# Design review: a minibinder for a Nitrososphaerota Roadblock/LAMTOR2 protein

The target was a Roadblock/LAMTOR2 domain-containing protein from unclassified Nitrososphaerota.

Target sequence: MGLSLINQMAQEYTLELDSLCNTVLNVNENIQAVSVINKQGRAVHKIARTGTGLPMQEQENEMLLMQAAITISMGRDFDEPLGEIGYVHVERKNLSLFSFPIGDYIVLVTSKAAIGSISLARKVATAVRRYKILP

Starting binder: MSEVQRRFELALARDPQFEIKEREEDGRFVRLIAYDRKKKRDVAALFDKKTDKWSVSDEAARKFIQ

A model of the two together, with the target as the first chain:
Amino acid sequence: MGLSLINQMAQEYTLELDSLCNTVLNVNENIQAVSVINKQGRAVHKIARTGTGLPMQEQENEMLLMQAAITISMGRDFDEPLGEIGYVHVERKNLSLFSFPIGDYIVLVTSKAAIGSISLARKVATAVRRYKILP
Amino acid sequence: MSEVQRRFELALARDPQFEIKEREEDGRFVRLIAYDRKKKRDVAALFDKKTDKWSVSDEAARKFIQ
């Protein structure tokens, strides 16, 4: 595989992640941020609405992402008997958090709390399924 | 590398209860995911280079802080 082909694949990967995040962000106006997270809980791509932010320190946000990754990883122990996780929803008083596993990554969505969460989650899951993120 | 960062990592790596599964470092953070063999679950540890402090996802690894 030549260097030019490797560079083209990396560029297409970045464009695919950006397109995914934008598509998900536009599913609903109450979605505040969309992150693609690797196995270690690091956001490899992130888009947020202007003026939105979590009311916490950056280290706390990073720990939140790591814990989301762990929840998905541990849940895969049951994939054989139960099938793969569709998504995880954590509803907090001040925030809705949704995690959608896709390949070796997780699409993490934060939104305003208590907003038709099942309908929102199904629309996001449909949008994420349009994208193929290779391992 | 700060002494706070190094001391925790060494203590965790030497303890037979834990197995470090993932380690990733960037300009601000060191991320560890370790398996707790006693509790049979993963724990997260995060070092913030800006504050020179570790955070852990539960009490299982707090004994290595300080």

The structures and effects on binding described here were predicted, not measured, and are best read as plausible estimates.

## The binder's sheet and the target's Asn38–Arg42 loop

The first variant, Ile33→Leu/Leu46→Val, was inferior to the starting binder by the score. Ile33, on the binder's second strand, had rested against target Gln40 and Ile70, while Leu46, on its third, had lain along the target's helical residues Gln59, Glu62 and Met66. Both swaps kept the side chains hydrophobic but changed their shape, and the variant could not be placed reliably on the target. Their separate effects were unclear, and the start remained the incumbent, or best design so far.

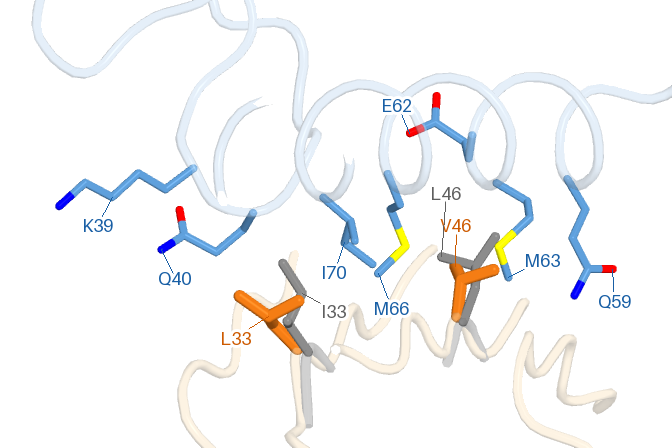
Ile33→Leu/Leu46→Val overlaid on the earlier pose, with old side chains in gray, new ones in orange, and target residues including Gln40, Met66 and Ile70 in blue. Dashes in these pictures mark polar contacts in a single prediction; only those that persist from model to model count as bonds in the text.

With Glu24→Asp, on the first strand, predicted binding was stronger. The shorter acid kept the salt bridge to target Arg42 and the packing against target Gln40 and Arg42, although it gave up a hydrogen bond to target Asn38. Nearby, binder Asp26 came into contact with the same arginine. A shorter reach may have let this acidic stretch settle more closely around the positive charge. Asp24 was carried forward.

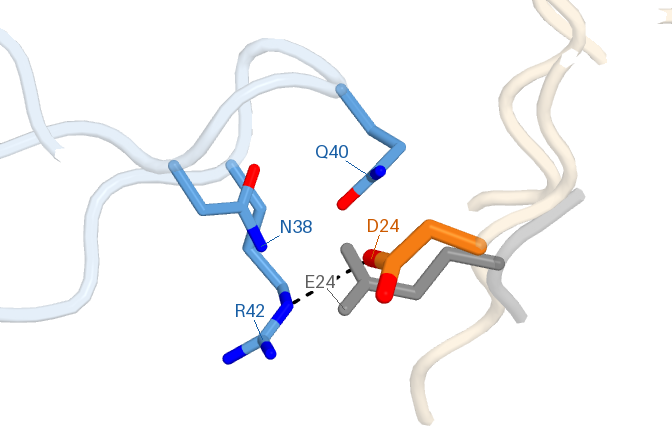
Glu24→Asp beside target Asn38, Gln40 and Arg42.

Leu46→Val on its own was far inferior to the new incumbent by the score. Leucine had spanned target Gln59, Glu62 and Met66, whereas the valine variant had no dependable binding position. Valine is a carbon shorter and branches next to the backbone, so it probably filled the space against the helix less well.

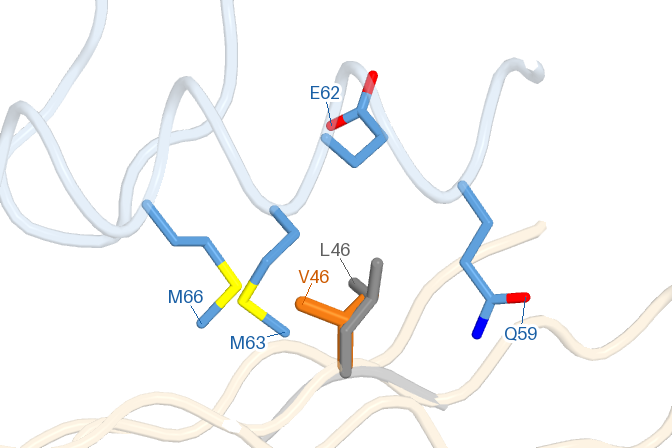
Leu46→Val overlaid on the earlier pose, with target Gln59, Glu62, Met63 and Met66.

Asp24→Leu weakened predicted binding. Leucine still lay against target Gln40 and Arg42 but could not form the salt bridge. Binder Asp26 also lost touch with target Arg42, as did binder Ile33 with target Gln40. Since leucine has roughly the branched outline of aspartate without its charge, the result suggested that packing alone was a poor substitute for an acid here.

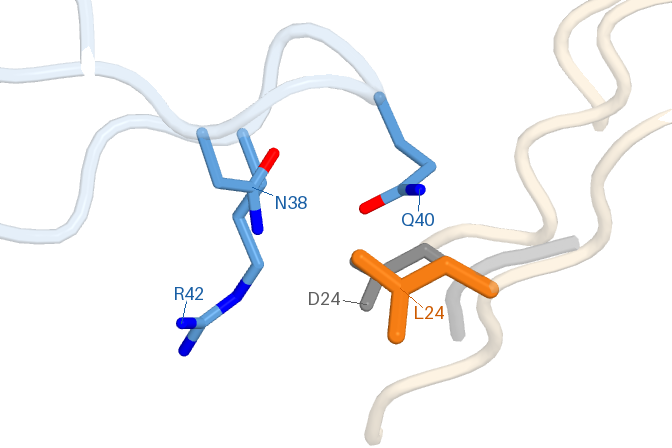
Asp24→Leu next to target Asn38, Gln40 and Arg42.

For Ile33→Glu/Leu46→Phe, predicted binding was much weaker. The binder shifted on the target: Glu33 paired with target Lys39 in place of the isoleucine's packing, and Phe46 met target Gln40, Met66, Ala69 and Ile70, away from Gln59 and Glu62. Binder Glu22 and Asp24 lost their packing against the target loop. Binder Asp26 gained a salt bridge to target Arg42 but sat near the like-charged target Glu62, and binder Lys21 similarly approached target Lys39. The new charge pairs apparently did not make up for the displacement, which either swap could have caused.

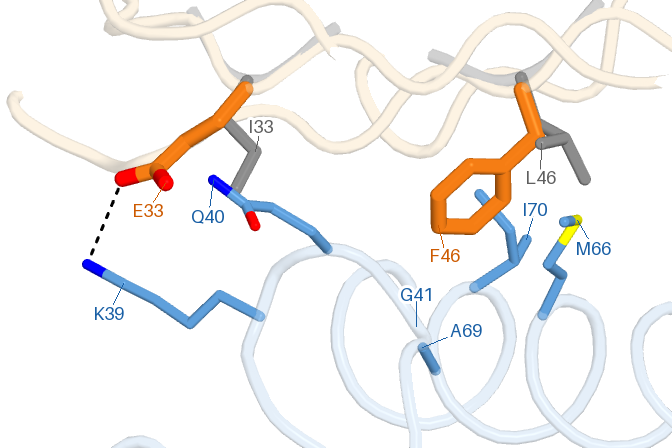
Ile33→Glu/Leu46→Phe with target Lys39, Gln40, Met66 and Ile70, the old binder overlaid on the new pose.

## The first and third strands

Glu22→Ser/Val43→Thr proved superior by the score. On the binder's first strand, Ser22 stayed against target Gln40 without the hydrogen bond that glutamate had made, and neighboring Asp24 gained a hydrogen bond to target Asn38. On the third strand, Thr43 only grazed target Ile70, as valine had. A smaller, neutral residue at position 22 may have eased the fit against the loop, but neither swap was tested alone. Both passed into the incumbent.

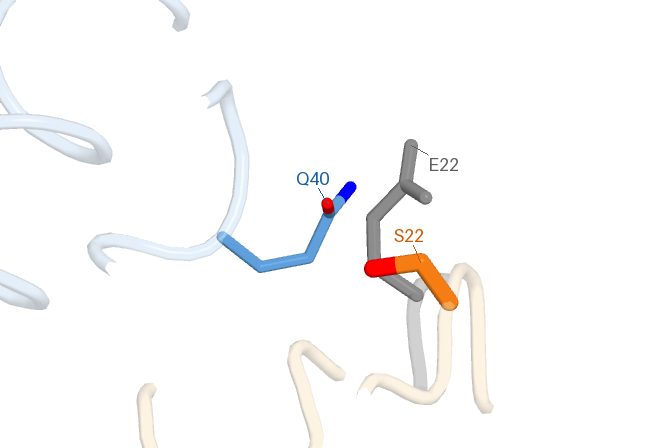
Glu22→Ser beside target Gln40.

Leu46→Val was then tried in this background, and predicted binding was far weaker. The incumbent's leucine touched target Gln59, Glu62, Met63 and Met66; with valine, the prediction again settled on no trustworthy arrangement. The changes at binder positions 22 and 43 had evidently not made the longer side chain dispensable.

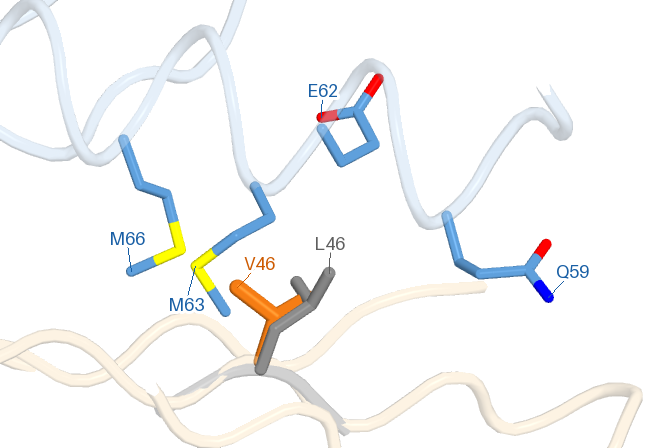
Leu46→Val superimposed on the earlier pose, facing target Gln59, Glu62, Met63 and Met66.

Asp42→Leu, on the binder's third strand, strengthened predicted binding. The old and new side chains had the same partners, target Ile70 and Met74, so the likely explanation lay in their chemistry. A carboxylate pressed against nonpolar residues gives up favorable interactions with water and gets little back, while leucine can bury hydrophobic surface there. This variant became the incumbent.

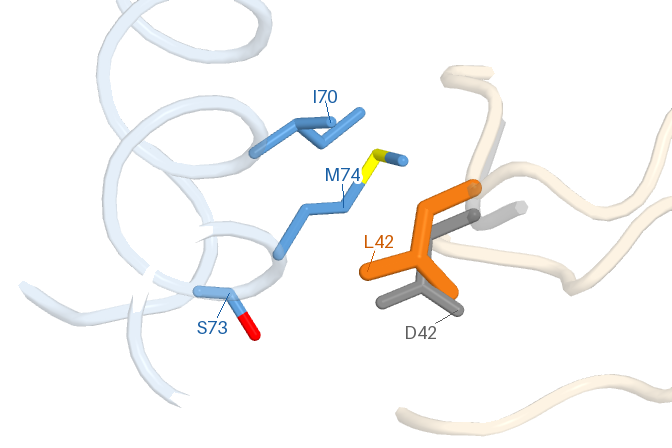
Asp42→Leu with target Ile70, Ser73 and Met74.

By the score, Ala44→Ile/Leu46→Val was far inferior. Binder Ala44 had sat against target Met63 and Met66, and isoleucine instead reached Met66, Gln67 and Ile70. Val46 had a defined position this time, touching target Gln59, Met63 and Met66 and making a backbone hydrogen bond to Gln59, but it missed Glu62. Other contacts formed along this part of the helix, including binder Lys53 with target Gln59 and binder Ser55 with target Met63. Meanwhile binder Ser22, Asp24 and Arg41 lost their respective links to target Gln40, Asn38 and Met74. The pair seemed to trade the edges of the interface for local gains.

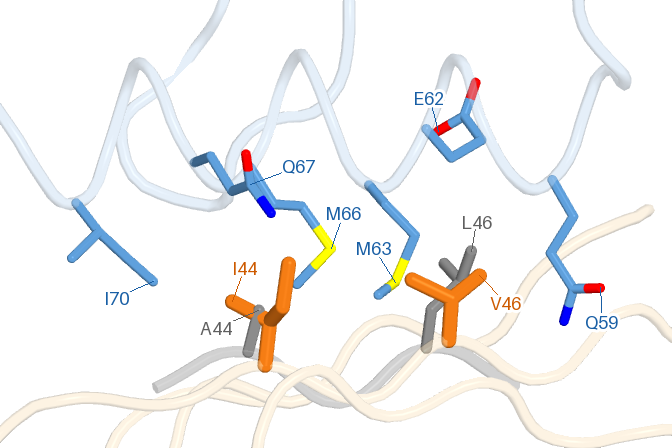
Ala44→Ile/Leu46→Val along target Gln59, Glu62, Met63, Met66, Gln67 and Ile70.

## The first strand and the loop after the fourth

Asp24→Tyr/Ser57→Leu gave much weaker predicted binding. Leu57, in a binder loop, packed against target Met63 and Gln67, which serine had only brushed. Tyr24 touched target Arg42 and hydrogen-bonded to it, but lacked aspartate's salt bridge and its contacts with target Asn38 and Gln40. Binder Ser22 and Asp26 also came away from the target loop, and binder Ala44 from target Met63. Any benefit from the leucine appeared to be outweighed, though this variant could not show whether there was one.

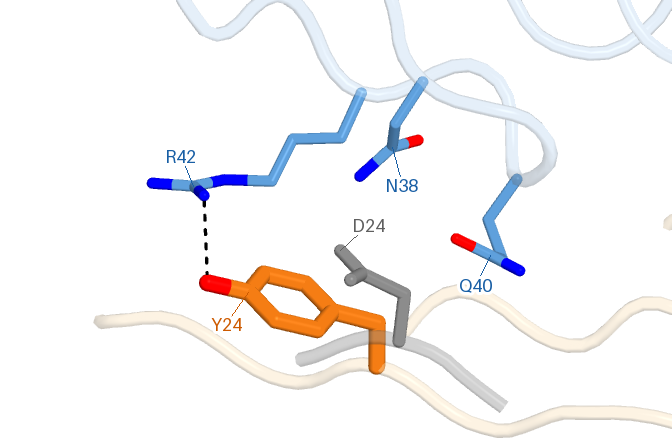
Asp24→Tyr beside target Asn38, Gln40 and Arg42.

Asp58→Arg, in the same binder loop as Ser57, was inferior by the score. Neither residue made a lasting contact with the target, so the contacts did not explain the cost of this charge reversal.

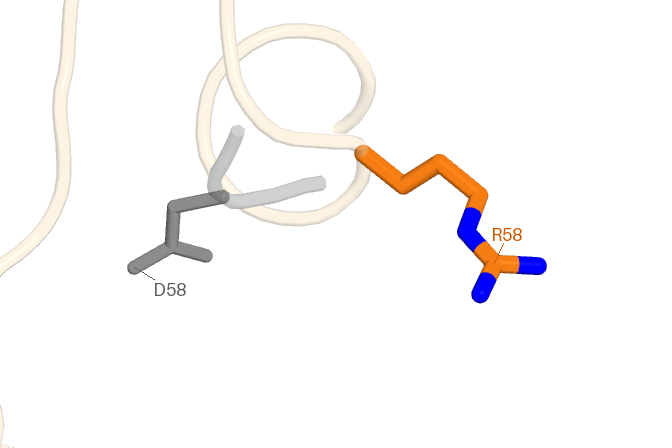
Asp58→Arg with the old binder overlaid on the new pose and no target residue near enough to draw.

## Between the target's loop and helix

Predicted binding became far weaker with Ile33→Asp. The isoleucine had bridged Gln40 in the target's loop and Ile70 in its helix, and the aspartate variant could not be positioned with any certainty. A short, charged side chain would plausibly be a poor partner for target Ile70, and aspartate is also less suited to a β-strand than isoleucine.

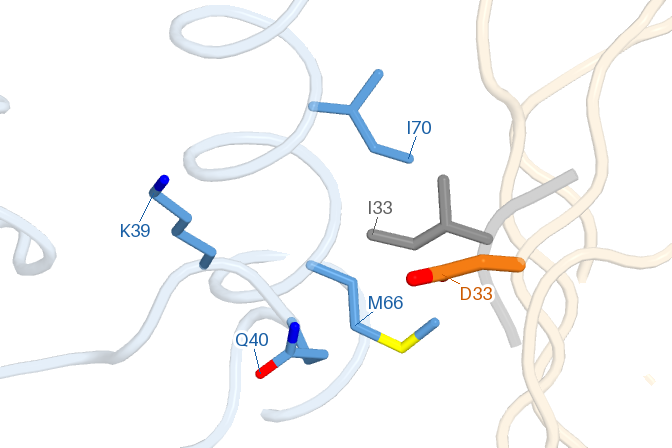
Ile33→Asp with target Lys39, Gln40, Met66 and Ile70.

The variant Asp24→Gln/Arg31→Tyr was far inferior by the score. In the incumbent, binder Asp24 paired with target Arg42, while Arg31 on the binder's second strand paired with target Glu62 and lay against target Arg42 and Met66. The swaps removed both binder charges, and no reliable complex emerged. Loss of the salt bridges was a reasonable explanation, but the share belonging to each swap was unknown.

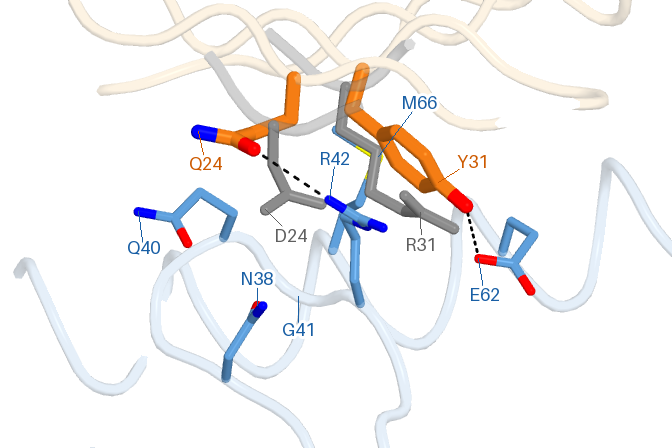
Asp24→Gln/Arg31→Tyr among target Asn38, Gln40, Arg42, Glu62 and Met66.

Arg31→Val left predicted binding much weaker. Valine preserved the packing against target Arg42 and Met66 and removed a positive charge from beside that arginine, but it forfeited the salt bridge to target Glu62. Binder Asp26 exchanged its packing against target Arg42 for a salt bridge, and binder Phe29 reached target Glu58, while binder Ser22 and Asp24 lost target Gln40 and Asn38, respectively. Pairing with the glutamate seemed to be worth more than relief from the like charge.

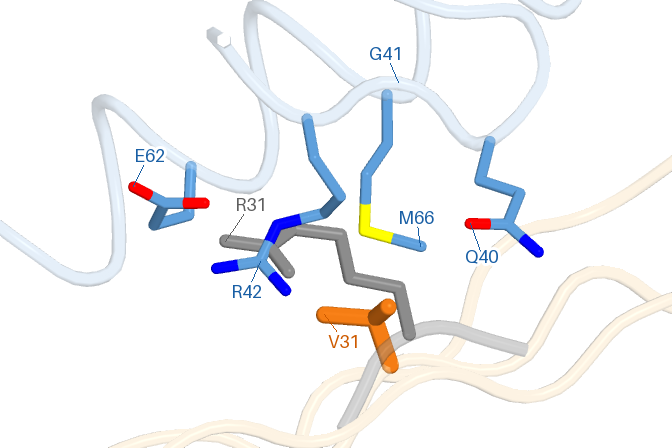
Arg31→Val near target Arg42, Glu62 and Met66.

Next came Phe29→Leu/Ala44→Met, which was greatly inferior by the score. Leu29, on the binder's second strand, kept the phenylalanine's contact with target Glu62. Met44 retained target Met63 and Met66 and added Gln67 and Ile70, yet binder Ser22 parted from target Gln40 and binder Arg41 from target Met74. The same losses had accompanied Ile44, suggesting that bulk at position 44 propped the sheet away from the target. Both enlargements came with another swap, however, and losing the aromatic ring may also have mattered here.

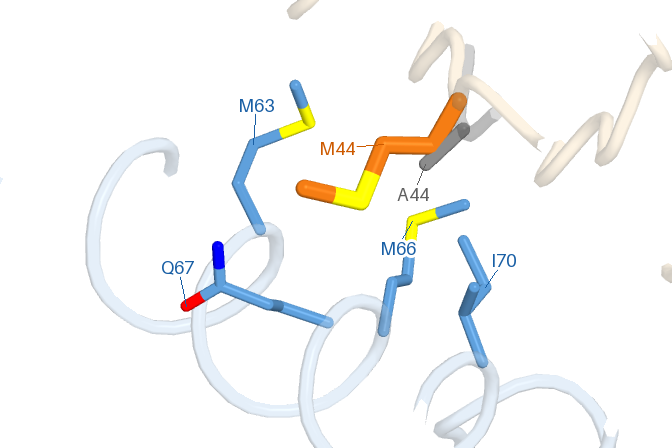
Ala44→Met against target Met63, Met66, Gln67 and Ile70.

With Asp24→Tyr alone, predicted binding was far weaker. Tyrosine again offered target Arg42 a hydrogen bond and packing in place of a salt bridge, and did not engage target Asn38 or Gln40. Binder Ser22 and Asp26 lost their hold on the loop, although binder Ser57 gained contact with target Gln67 and binder Arg31 no longer crowded the charge of target Arg42. The tyrosine was thus enough to cause a large loss without Leu57, probably because a bulky neutral ring fitted poorly where a compact acid had been.

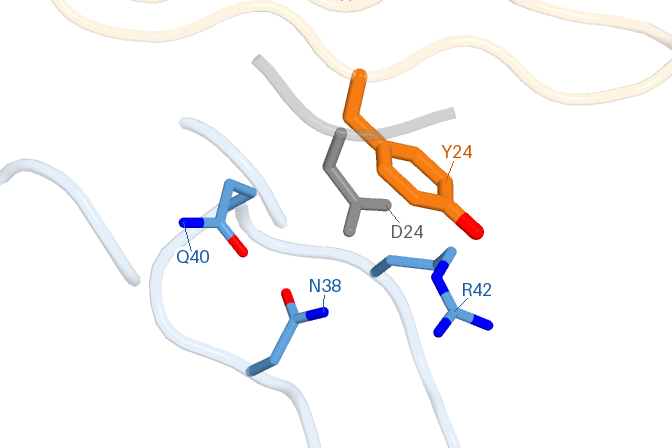
Asp24→Tyr facing target Asn38, Gln40 and Arg42.

Arg31→Gln was far inferior to the incumbent by the score. Glutamine hydrogen-bonded to target Glu62 and still touched target Met66, but the salt bridge and the packing against target Arg42 were gone. Binder Ile33 also lost target Ile70, and binder Ser22 lost target Gln40. Taken with the valine result, this implied that neither packing nor a neutral hydrogen bond could replace arginine's combination of length and charge.

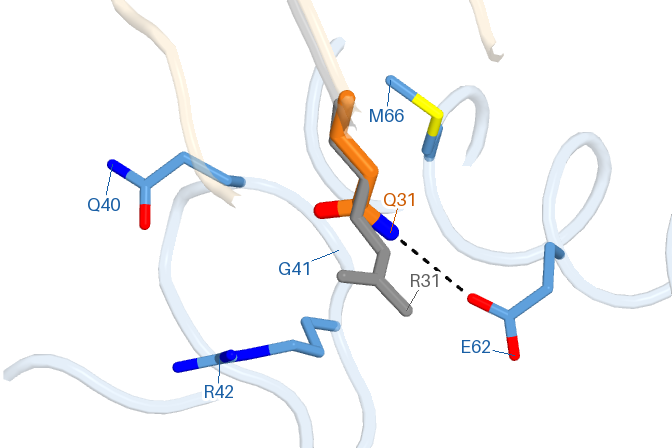
Arg31→Gln with target Gln40, Arg42, Glu62 and Met66.

## The whole interface

The best design overall carried Glu22→Ser/Glu24→Asp/Asp42→Leu/Val43→Thr. It was far superior to the start by the score, and its interface was predicted with confidence.

Final binder: MSEVQRRFELALARDPQFEIKSRDEDGRFVRLIAYDRKKKRLTAALFDKKTDKWSVSDEAARKFIQ

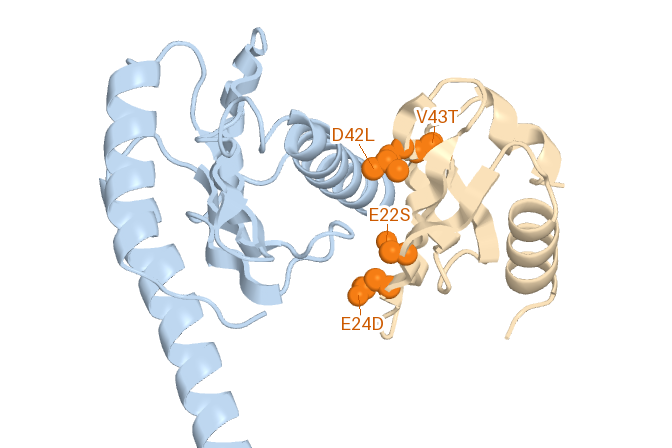
The whole final complex, with the target in pale blue, the binder in pale orange and the side chains that differ from the start as orange spheres.

At the target's loop, the predictions favored a short acid at binder position 24, paired with target Arg42. Aspartate did better than glutamate, and replacing it with leucine or especially tyrosine was costly. At binder position 31 they favored arginine, reaching target Glu62 despite the like charge nearby. Binder Ser22 and Thr43 were supported only as a pair.

Along the target's helix, the predictions favored hydrophobic binder residues of fitting size: Leu46 against target Gln59, Glu62 and Met66, Ile33 between target Gln40 and Ile70, and Leu42 over target Ile70 and Met74. A small residue at binder position 44 appeared preferable, though that evidence came only from paired swaps. Binder Arg28 formed a salt bridge with target Glu58 and binder Arg41 touched target Met74, but neither was varied.

The changes to avoid, on these predictions, were removing the charge at binder position 24 or 31, placing an acid at 33, shortening Leu46 to valine and turning Asp58 into arginine. Extra contacts near a swap were a poor guide on their own, since several variants that gained them lost contacts at the target's loop and had much weaker predicted binding.